The starting design is a nanobody aimed at a bacterial acetyltransferase, and the model finds no convincing way to seat it on that target. All structures and binding effects described here come from computation, and none is measured.

The target's sequence is MTEQEKAEAGLLYNPNNTTEMAAYRFKIQDAIYEYNKLRPSQVQERRDFLAKIFGKIGKNCNILPPFKCDYGFRIEVGENFFANYNFIILDGNYCRFGDNVWIAPNVSILSAGHPLDVQDRIDGWEYAFPVTVGNNVWIGGSVTIIGGVTIGDNAVIAAGSVVIRDVPADTLVAGNPARVIRKITAEDRKKYQWAEQDRKE

The nanobody starts as QVQLVEYGGGSVQAGGYLRLSCVASGSILDFVVMGWYRQAPGKERELVASIVVPDQINYADSVKGRFTISRDNAKNTVYLQMNSLKPEDTAVYYCAAIDKDDPFTSYWGQGTQVTVSS

Structure prediction before any mutation:
């Protein structure tokens, strides 16, 4: 098995002892360095840049610089994906996002990790598990999501949360570690005031 | 305490089929990886097939198109359908899993023998 095949199978892999993986990672990181020089107003140019790097990209993707990732081809985003400043993805395994996902500033998606054994870390071993985010998810600022987590449709992840377990659909979660606060229901529409001109009956 | 138990091993003729199952039991039943490994006499254990959450499936090149991995989350069971069996598939087959809350620990079944005669 190649190191890339091992990673995708959820096995320990060594991305530093394979010149192809290391070279590709630098190639992508250098490309992202150039991405981050594009101006915020160059919206279409930024989307077209990422379309050459991401494994899948929907329409109207907008990721505000700065952005960081390792490989790119394991990142898949759906339609109308938006990420604010300082979005970081360590995509040692697939990181997949559905449609209408909104990501606040300083969110980290950490699919990769290192062994607890000291010698295995010194030898450069890693593991990585996929992160999967459904449709219409809102991820608050300064959230961290680790590998192996699935976030259901319509979920809201409160700012500052550390997500180490799956998040059910239609659910608000918060904390470190993040825990379910409650279901999101139609009653939540009543918590906000509408300008009279914008009221919907 | 997690336990994995394999079922369905046995002896068959080349070209035959077998279906292995692996039933997980215990206090933690939320795995990030579940898979099948095999070890032939005098050889190293090798990955046969795995499921990485939510539905990322991987196969060894030697079994692609012949073997199918699947799971039933309600029963905490993972299956390996083995078709078009060859003598080279003769091995002890192990179920393995990695817990979502403790990715540093791998759980292994005790193994089930599969023997394919010429």
């Amino acid at each position: 098995m190649t190191e890339q095949e091992k990673a995708e199978a959820g096995l320990l892999y060594n991305p530093n002892n394979t010149t192809e993986m290391a070279a590709y990672r630098f190639k992508i990181q250098d490309a992202i360095y150039e991405y981050n020089k594009l101006r915020p107003s160059q919206v279409q140019e930024r989307r077209d840049f990422l379309a050459k790097i991401f494994g899948k990209i929907g329409k109207n993707c907008n990721i505000l610089p700065p952005f960081k990732c390792d490989y790119g081809f394991r990142i898949e985003v759906g339609e109308n994906f938006f990420a604010n400043y300082n979005f970081i993805i360590l995509d040692g395994n697939y990181c997949r996002f559905g449609d209408n996902v909104w990501i606040a500033p300083n969110v980290s998606i950490l699919s990769a990790g290192h062994p607890l054994d000291v010698q295995d870390r010194i030898d450069g071993w890693e593991y990585a598990f996929p992160v999967t985010v459904g449709n219409n998810v809102w991820i608050g600022g300064s959230v961290t999501i680790i590998g192996g987590v699935t976030i259901g449709d319509n979920a809201v992840i409160a700012a500052g949360s550390v997500v180490i377990r799956d998040v059910p659909a239609d659910t608000l979660v918060a904390g470190n570690p993040a825990r379910v606060i409650r279901k999101i229901t139609a009653e939540d529409r009543k918590k906000y005031q509408w300008a009279e001109q914008d009221r919907k009956e | 305490q997690v336990q994995l138990v394999e079922y369905g091993g046995g002896s068959v003729q080349a070209g035959g089929y077998l279906r292995l199952s692996c039933v997980a039991s215990g206090s933690i039943l939320d795995f990030v990886v579940m898979g099948w490994y095999r070890q032939a006499p005098g050889k190293e254990r090798e990955l046969v097939a795995s499921i990485v959450v939510p539905d990322q499936i991987n196969y060894a090149d030697s079994v692609k198109g012949r073997f199918t991995i699947s799971r039933d989350n309600a029963k905490n069971t993972v299956y390996l359908q083995m078709n078009s069996l060859k003598p080279e598939d003769t091995a002890v087959y192990y179920c393995a899993a990695i817990d979502k809350d403790d990715p540093f620990t791998s759980y292994w079944g005790q193994g089930t023998q599969v023997t394919v005669s010429s």

Residues are numbered straight along each chain, without an antibody scheme. Each trial alters the parent, meaning the best design so far, and is judged against it.

The first trial, Val33Ile + Ser50Phe + Gln56Phe, is less likely to bind than the start, by the model. It adds hydrophobic bulk to the binding loops CDR1 and CDR2. Neither design has a reliable pose, so contacts cannot explain the drop.

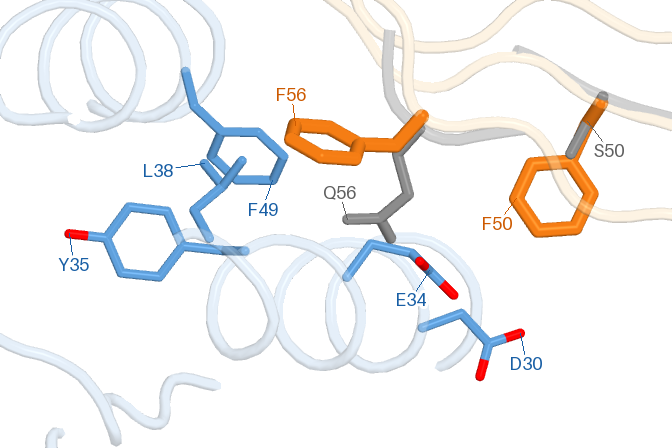
Ser50Phe and Gln56Phe near target Asp30, Glu34, Tyr35, Leu38 and Phe49, with the old binder laid onto the new pose, old side chains gray, new ones orange and target residues blue. Throughout, dashed lines are the polar contacts of just the one model drawn; only those that persist from model to model count as bonds in the text.

Phe104Tyr leaves the predicted chance of binding about the same. The ring in CDR3 gains a hydroxyl, but the nanobody's placement remains uncertain, and the start stays the parent.

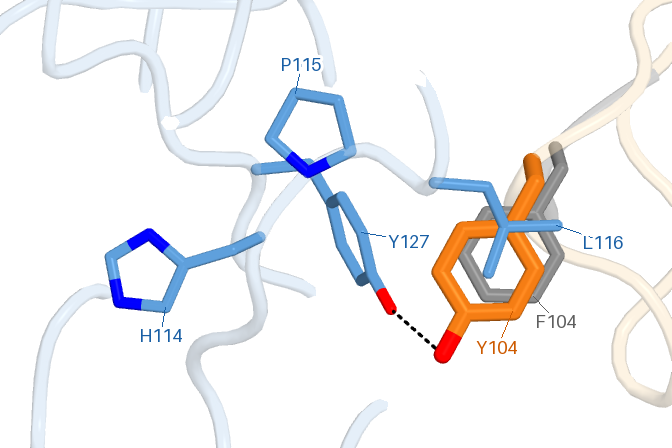
Phe104Tyr beside target His114, Pro115, Leu116 and Tyr127.

Val52Thr + Pro54Arg + Pro103Gln makes binding less likely in the model. Three nonpolar side chains become polar or charged, and two loop-stiffening prolines go. With no trustworthy pose, the cause is unclear.

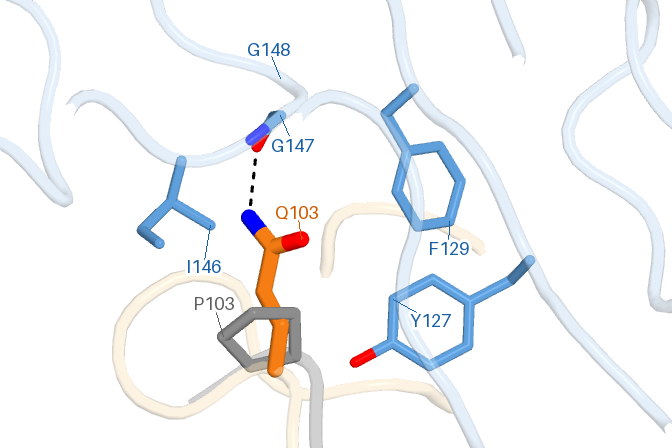
Pro103Gln near target Tyr127, Phe129 and Ile146, with the old binder laid onto the new pose.

With Val52Leu, the nanobody is more likely to bind, by the model. A credible pose appears, in which this CDR2 leucine rests against target Ala9 and Pro130. Leucine reaches further than valine and may be just long enough to cover these small nonpolar residues. The variant becomes the parent.

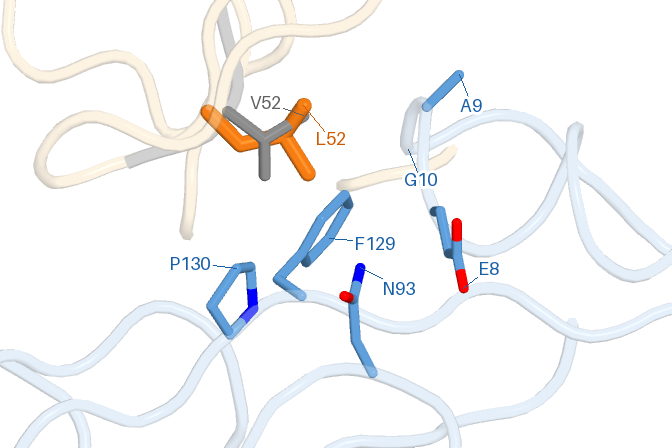
Val52Leu among target Ala9, Gly10, Phe129 and Pro130.

Val33Asn lowers the modelled likelihood of binding. The parent's Val33, in CDR1, leans on target Phe129, and with asparagine the pose becomes uncertain again. An amide may sit poorly beside that ring, though this does not mean every polar side chain would. Valine stays.

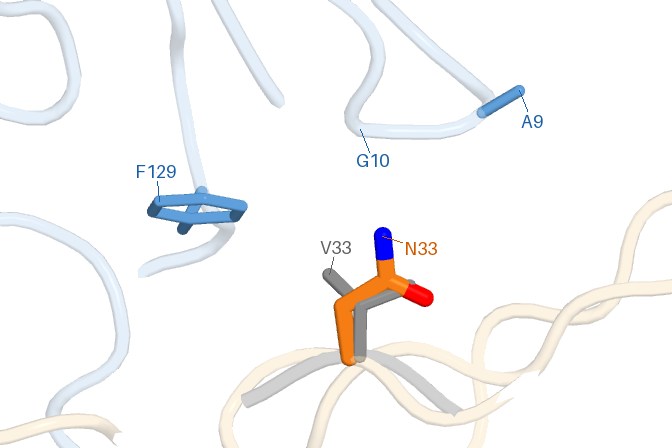
Val33Asn near target Ala9, Gly10 and Phe129.

Asn58Ser is about as likely to bind as the parent, by the model. Both versions of this CDR2 residue hydrogen-bond to the backbone of target Glu8, and serine also touches Ala9. One small polar group seems to stand in for the other, and the parent is kept.

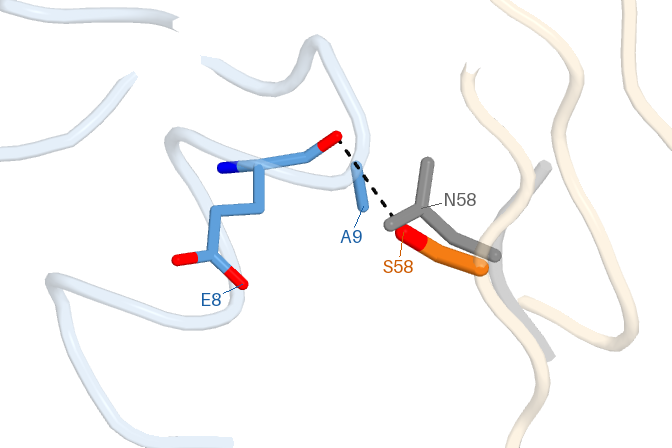
Asn58Ser next to target Glu8 and Ala9.

Lys100Asn is far less likely to bind, the model says. In the parent, this CDR3 lysine forms a salt bridge with target Asp166 and a hydrogen bond to the backbone of Gly148. Asparagine has neither its reach nor its charge, which may be why the variant has no dependable pose and is dropped.

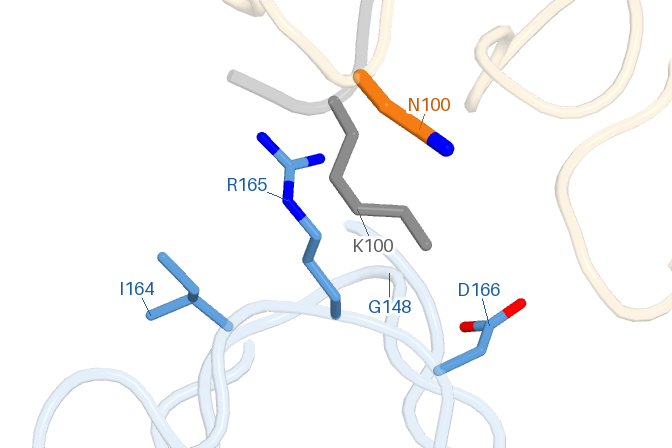
Lys100Asn near target Gly148, Ile164, Arg165 and Asp166, with the variant laid onto the earlier design's pose.

For Asn58Tyr, the model finds binding more likely. The hydrogen bond to target Glu8 goes, and the ring lies against Met1, Glu5 and Ala9 at the target's N-terminal end. Broad contact here appears to be worth more than the bond that asparagine or serine offers. Tyr58 joins Leu52 in the parent.

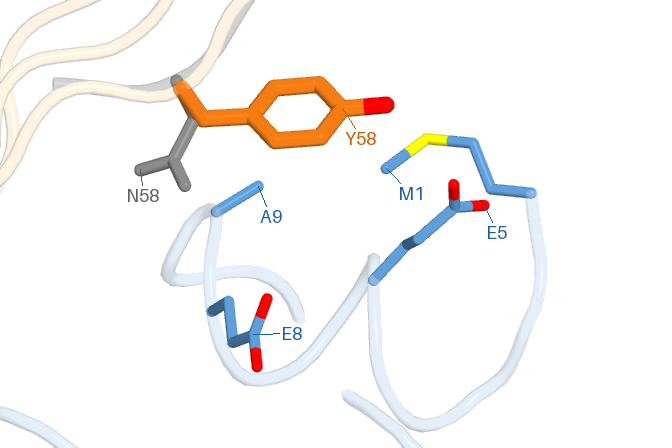
Asn58Tyr beside target Met1, Glu5, Glu8 and Ala9.

Val53Ile + Pro54Lys + Pro103Val comes out far less likely to bind in the model. In the parent, Val53 sits on target Gly148, Pro54 on Thr132, and Pro103 on Tyr127 and Phe129. The variant has no reliable pose. Larger side chains may crowd the snug CDR2 contacts, or losing prolines may loosen the loops, but no single substitution can be blamed.

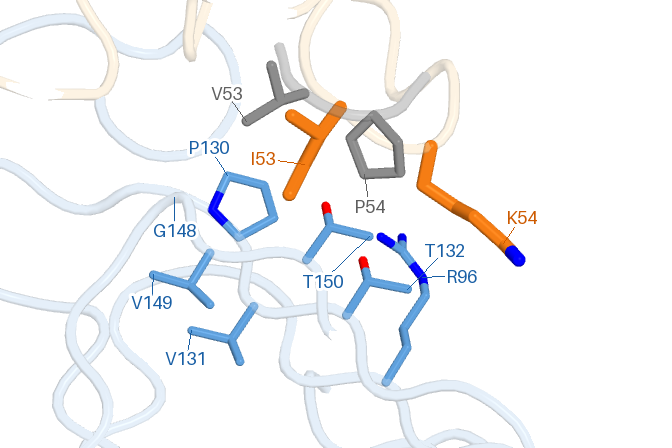
Val53Ile and Pro54Lys near target Pro130, Thr132, Gly148 and Thr150.

Ile98Met makes predicted binding far less likely. The parent's CDR3 isoleucine only grazes target Gly10 and Phe129, and methionine grazes those and Leu11. Elsewhere, the nanobody's Val53 loses its contact with Gly148. These small shifts hardly explain so large a drop, though the branched isoleucine may help hold the loop's shape. It stays.

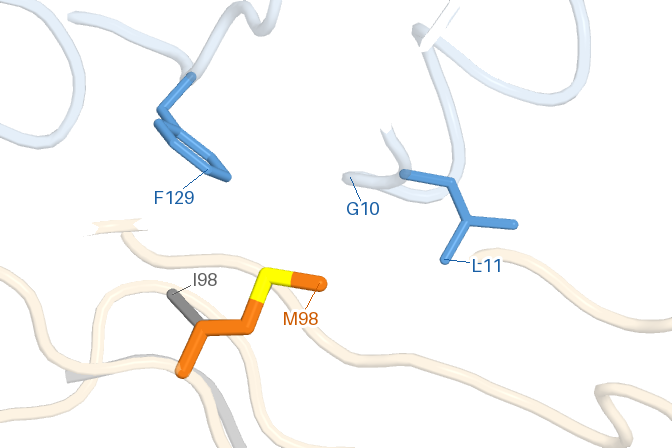
Ile98Met near target Gly10, Leu11 and Phe129.

Asp101Tyr brings no real change in the modelled chance of binding. The CDR3 aspartate's salt bridge with target Arg165 gives way to ring contact with Ile164 and Arg165, while the nanobody's Lys100 loses its hydrogen bond to Gly148. Gains and losses seem to cancel, and Asp101 is kept.

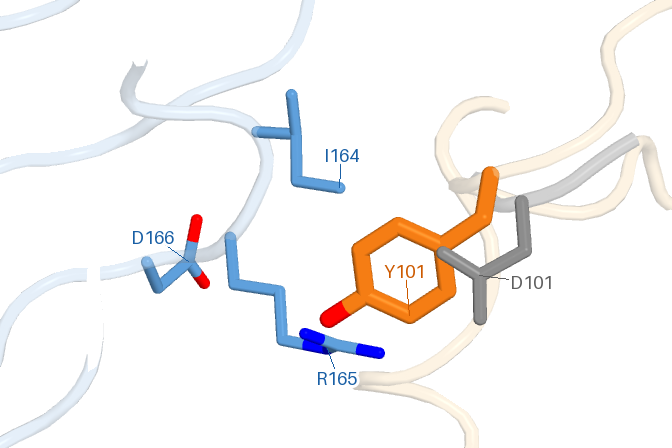
Asp101Tyr beside target Ile164, Arg165 and Asp166.

The pair Tyr58Gln + Phe104Tyr is far less likely to bind, by the model. Gln58 keeps contact with target Ala9 but lets go of Met1 and Glu5. Tyr104 retains phenylalanine's contacts with target His114, Pro115, Leu116 and Tyr127, and adds a hydrogen bond to the His114 backbone. The nanobody's Lys100 also moves near the like-charged Arg165. Losing the ring at 58 is the likelier culprit, given what it added earlier, but the pair does not isolate it. Neither substitution is kept.

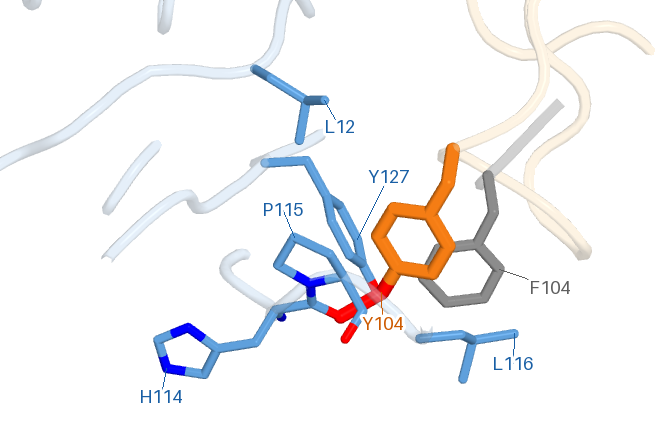
Phe104Tyr among target Leu12, His114, Pro115, Leu116 and Tyr127.

Lys100Arg + Phe104Tyr is more likely to bind, according to the model. Arginine preserves lysine's links to target Asp166 and Gly148, and also lies against Arg165 despite their shared charge. Tyr104 touches only Pro115 of its former partners. Arginine's broad, flat tip may add useful surface, though the credit cannot be divided. Both substitutions enter the parent.

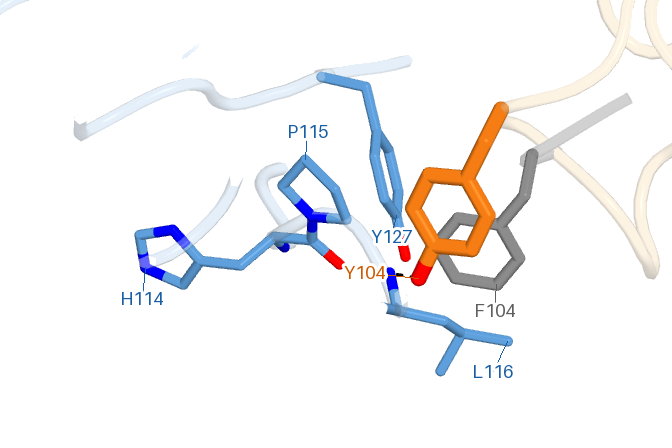
Phe104Tyr near target His114, Pro115, Leu116 and Tyr127.

With Ile98Ala + Arg100Gly, the model makes binding less likely. The nanobody shifts to a different pose, where Ala98 meets target Thr19 and Glu20, and Gly100 just brushes Ala23, Tyr24 and Lys27. Removing the arginine's links to Asp166 and Gly148 plausibly releases CDR3 from its site, and the smaller residue at 98 may contribute. The parent stands.

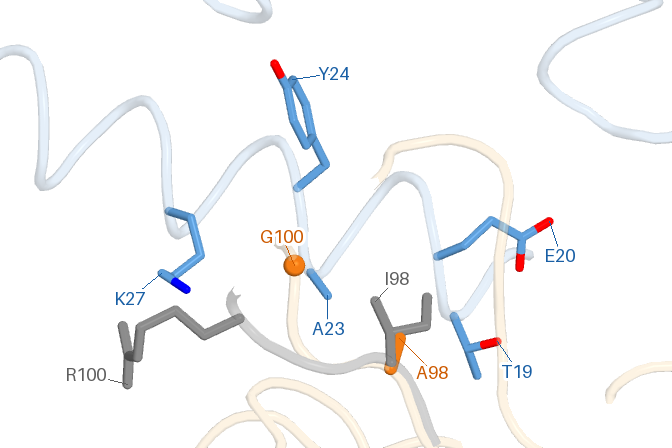
Ile98Ala and Arg100Gly near target Thr19, Glu20, Ala23, Tyr24 and Lys27, with the old binder laid onto the new pose.

Val33Ser + Asp102Lys + Pro103Phe raises the modelled likelihood of binding. Ser33 only skims target Phe129, where valine made firm contact, and position 102 has no lasting partner with either charge. Phe103 rests on target Leu116, whereas proline lay on Tyr127 and Phe129.

Nearby, the nanobody's Val32 gains contact with Gly148, Tyr37 with Leu11, and Leu52 with Phe129, while Arg100 leaves Arg165 and Tyr104 leaves Pro115. The interface seems to resettle, perhaps helped by serine being smaller than valine or asparagine. All three substitutions are kept, with none individually credited.

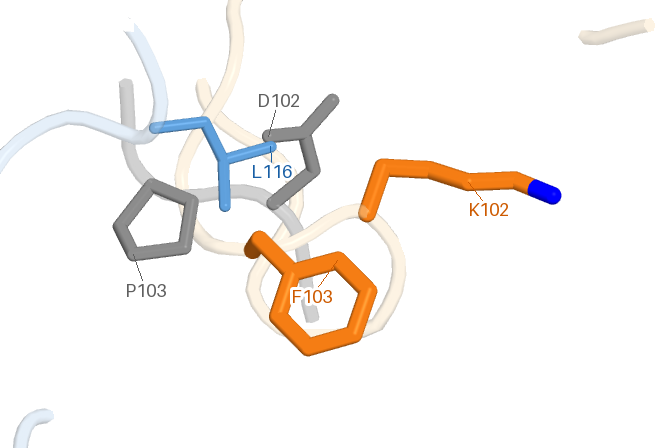
Asp102Lys and Pro103Phe near target Leu116, with the old binder laid onto the new pose.

That design is the best overall, carrying Val33Ser + Val52Leu + Asn58Tyr + Lys100Arg + Asp102Lys + Pro103Phe + Phe104Tyr. By the model, it is far more likely to bind than the start, and its interface is predicted with confidence.

Its sequence is QVQLVEYGGGSVQAGGYLRLSCVASGSILDFVSMGWYRQAPGKERELVASILVPDQIYYADSVKGRFTISRDNAKNTVYLQMNSLKPEDTAVYYCAAIDRDKFYTSYWGQGTQVTVSS

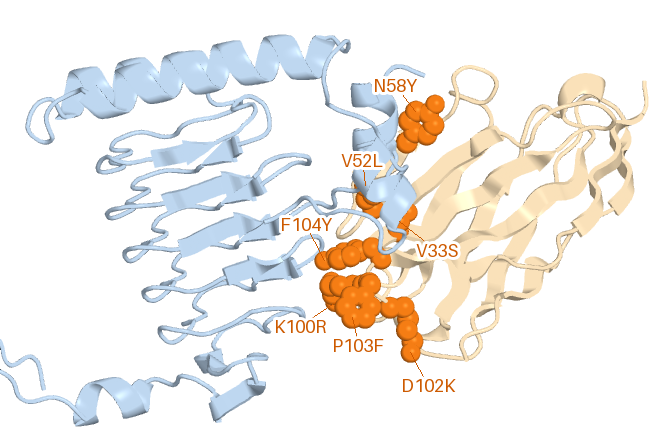
The whole final complex, with the target pale blue, the nanobody pale orange and side chains that differ from the start as orange spheres.

On this target, the predictions favor nonpolar cover from the N-terminal helix across to Phe129 and Pro130. The clearest gains come from leucine at nanobody position 52, which spans both, and tyrosine at 58, against target Met1 and Ala9. The nanobody's Val32, Ile98 and Tyr104 also surround Phe129, Phe103 covers Leu116, and framework residues Tyr37 and Leu47 cover Leu11.

Around that patch, the predictions favor polar anchors, above all a long, positive side chain at nanobody position 100. In the final pose, Arg100 rests on target Ile146 and hydrogen-bonds to the backbones of Gly148 and Ile164, although its earlier salt bridge to Asp166 is no longer evident. The nanobody's Asp30 and Asp101 pair with target Arg165, though tyrosine does about as well at 101. Its Ser50 and Gln56 bond to the backbones of target Ala9 and Glu8 respectively, and Gln56 also reaches Asn93 and Arg96.

The predictions argue against shortening the side chain at 100, giving up the ring at 58, or placing methionine at 98 or asparagine at 33. Extra bulk at 50, 53, 54 and 56 also looks risky, though it is only ever tested alongside other substitutions.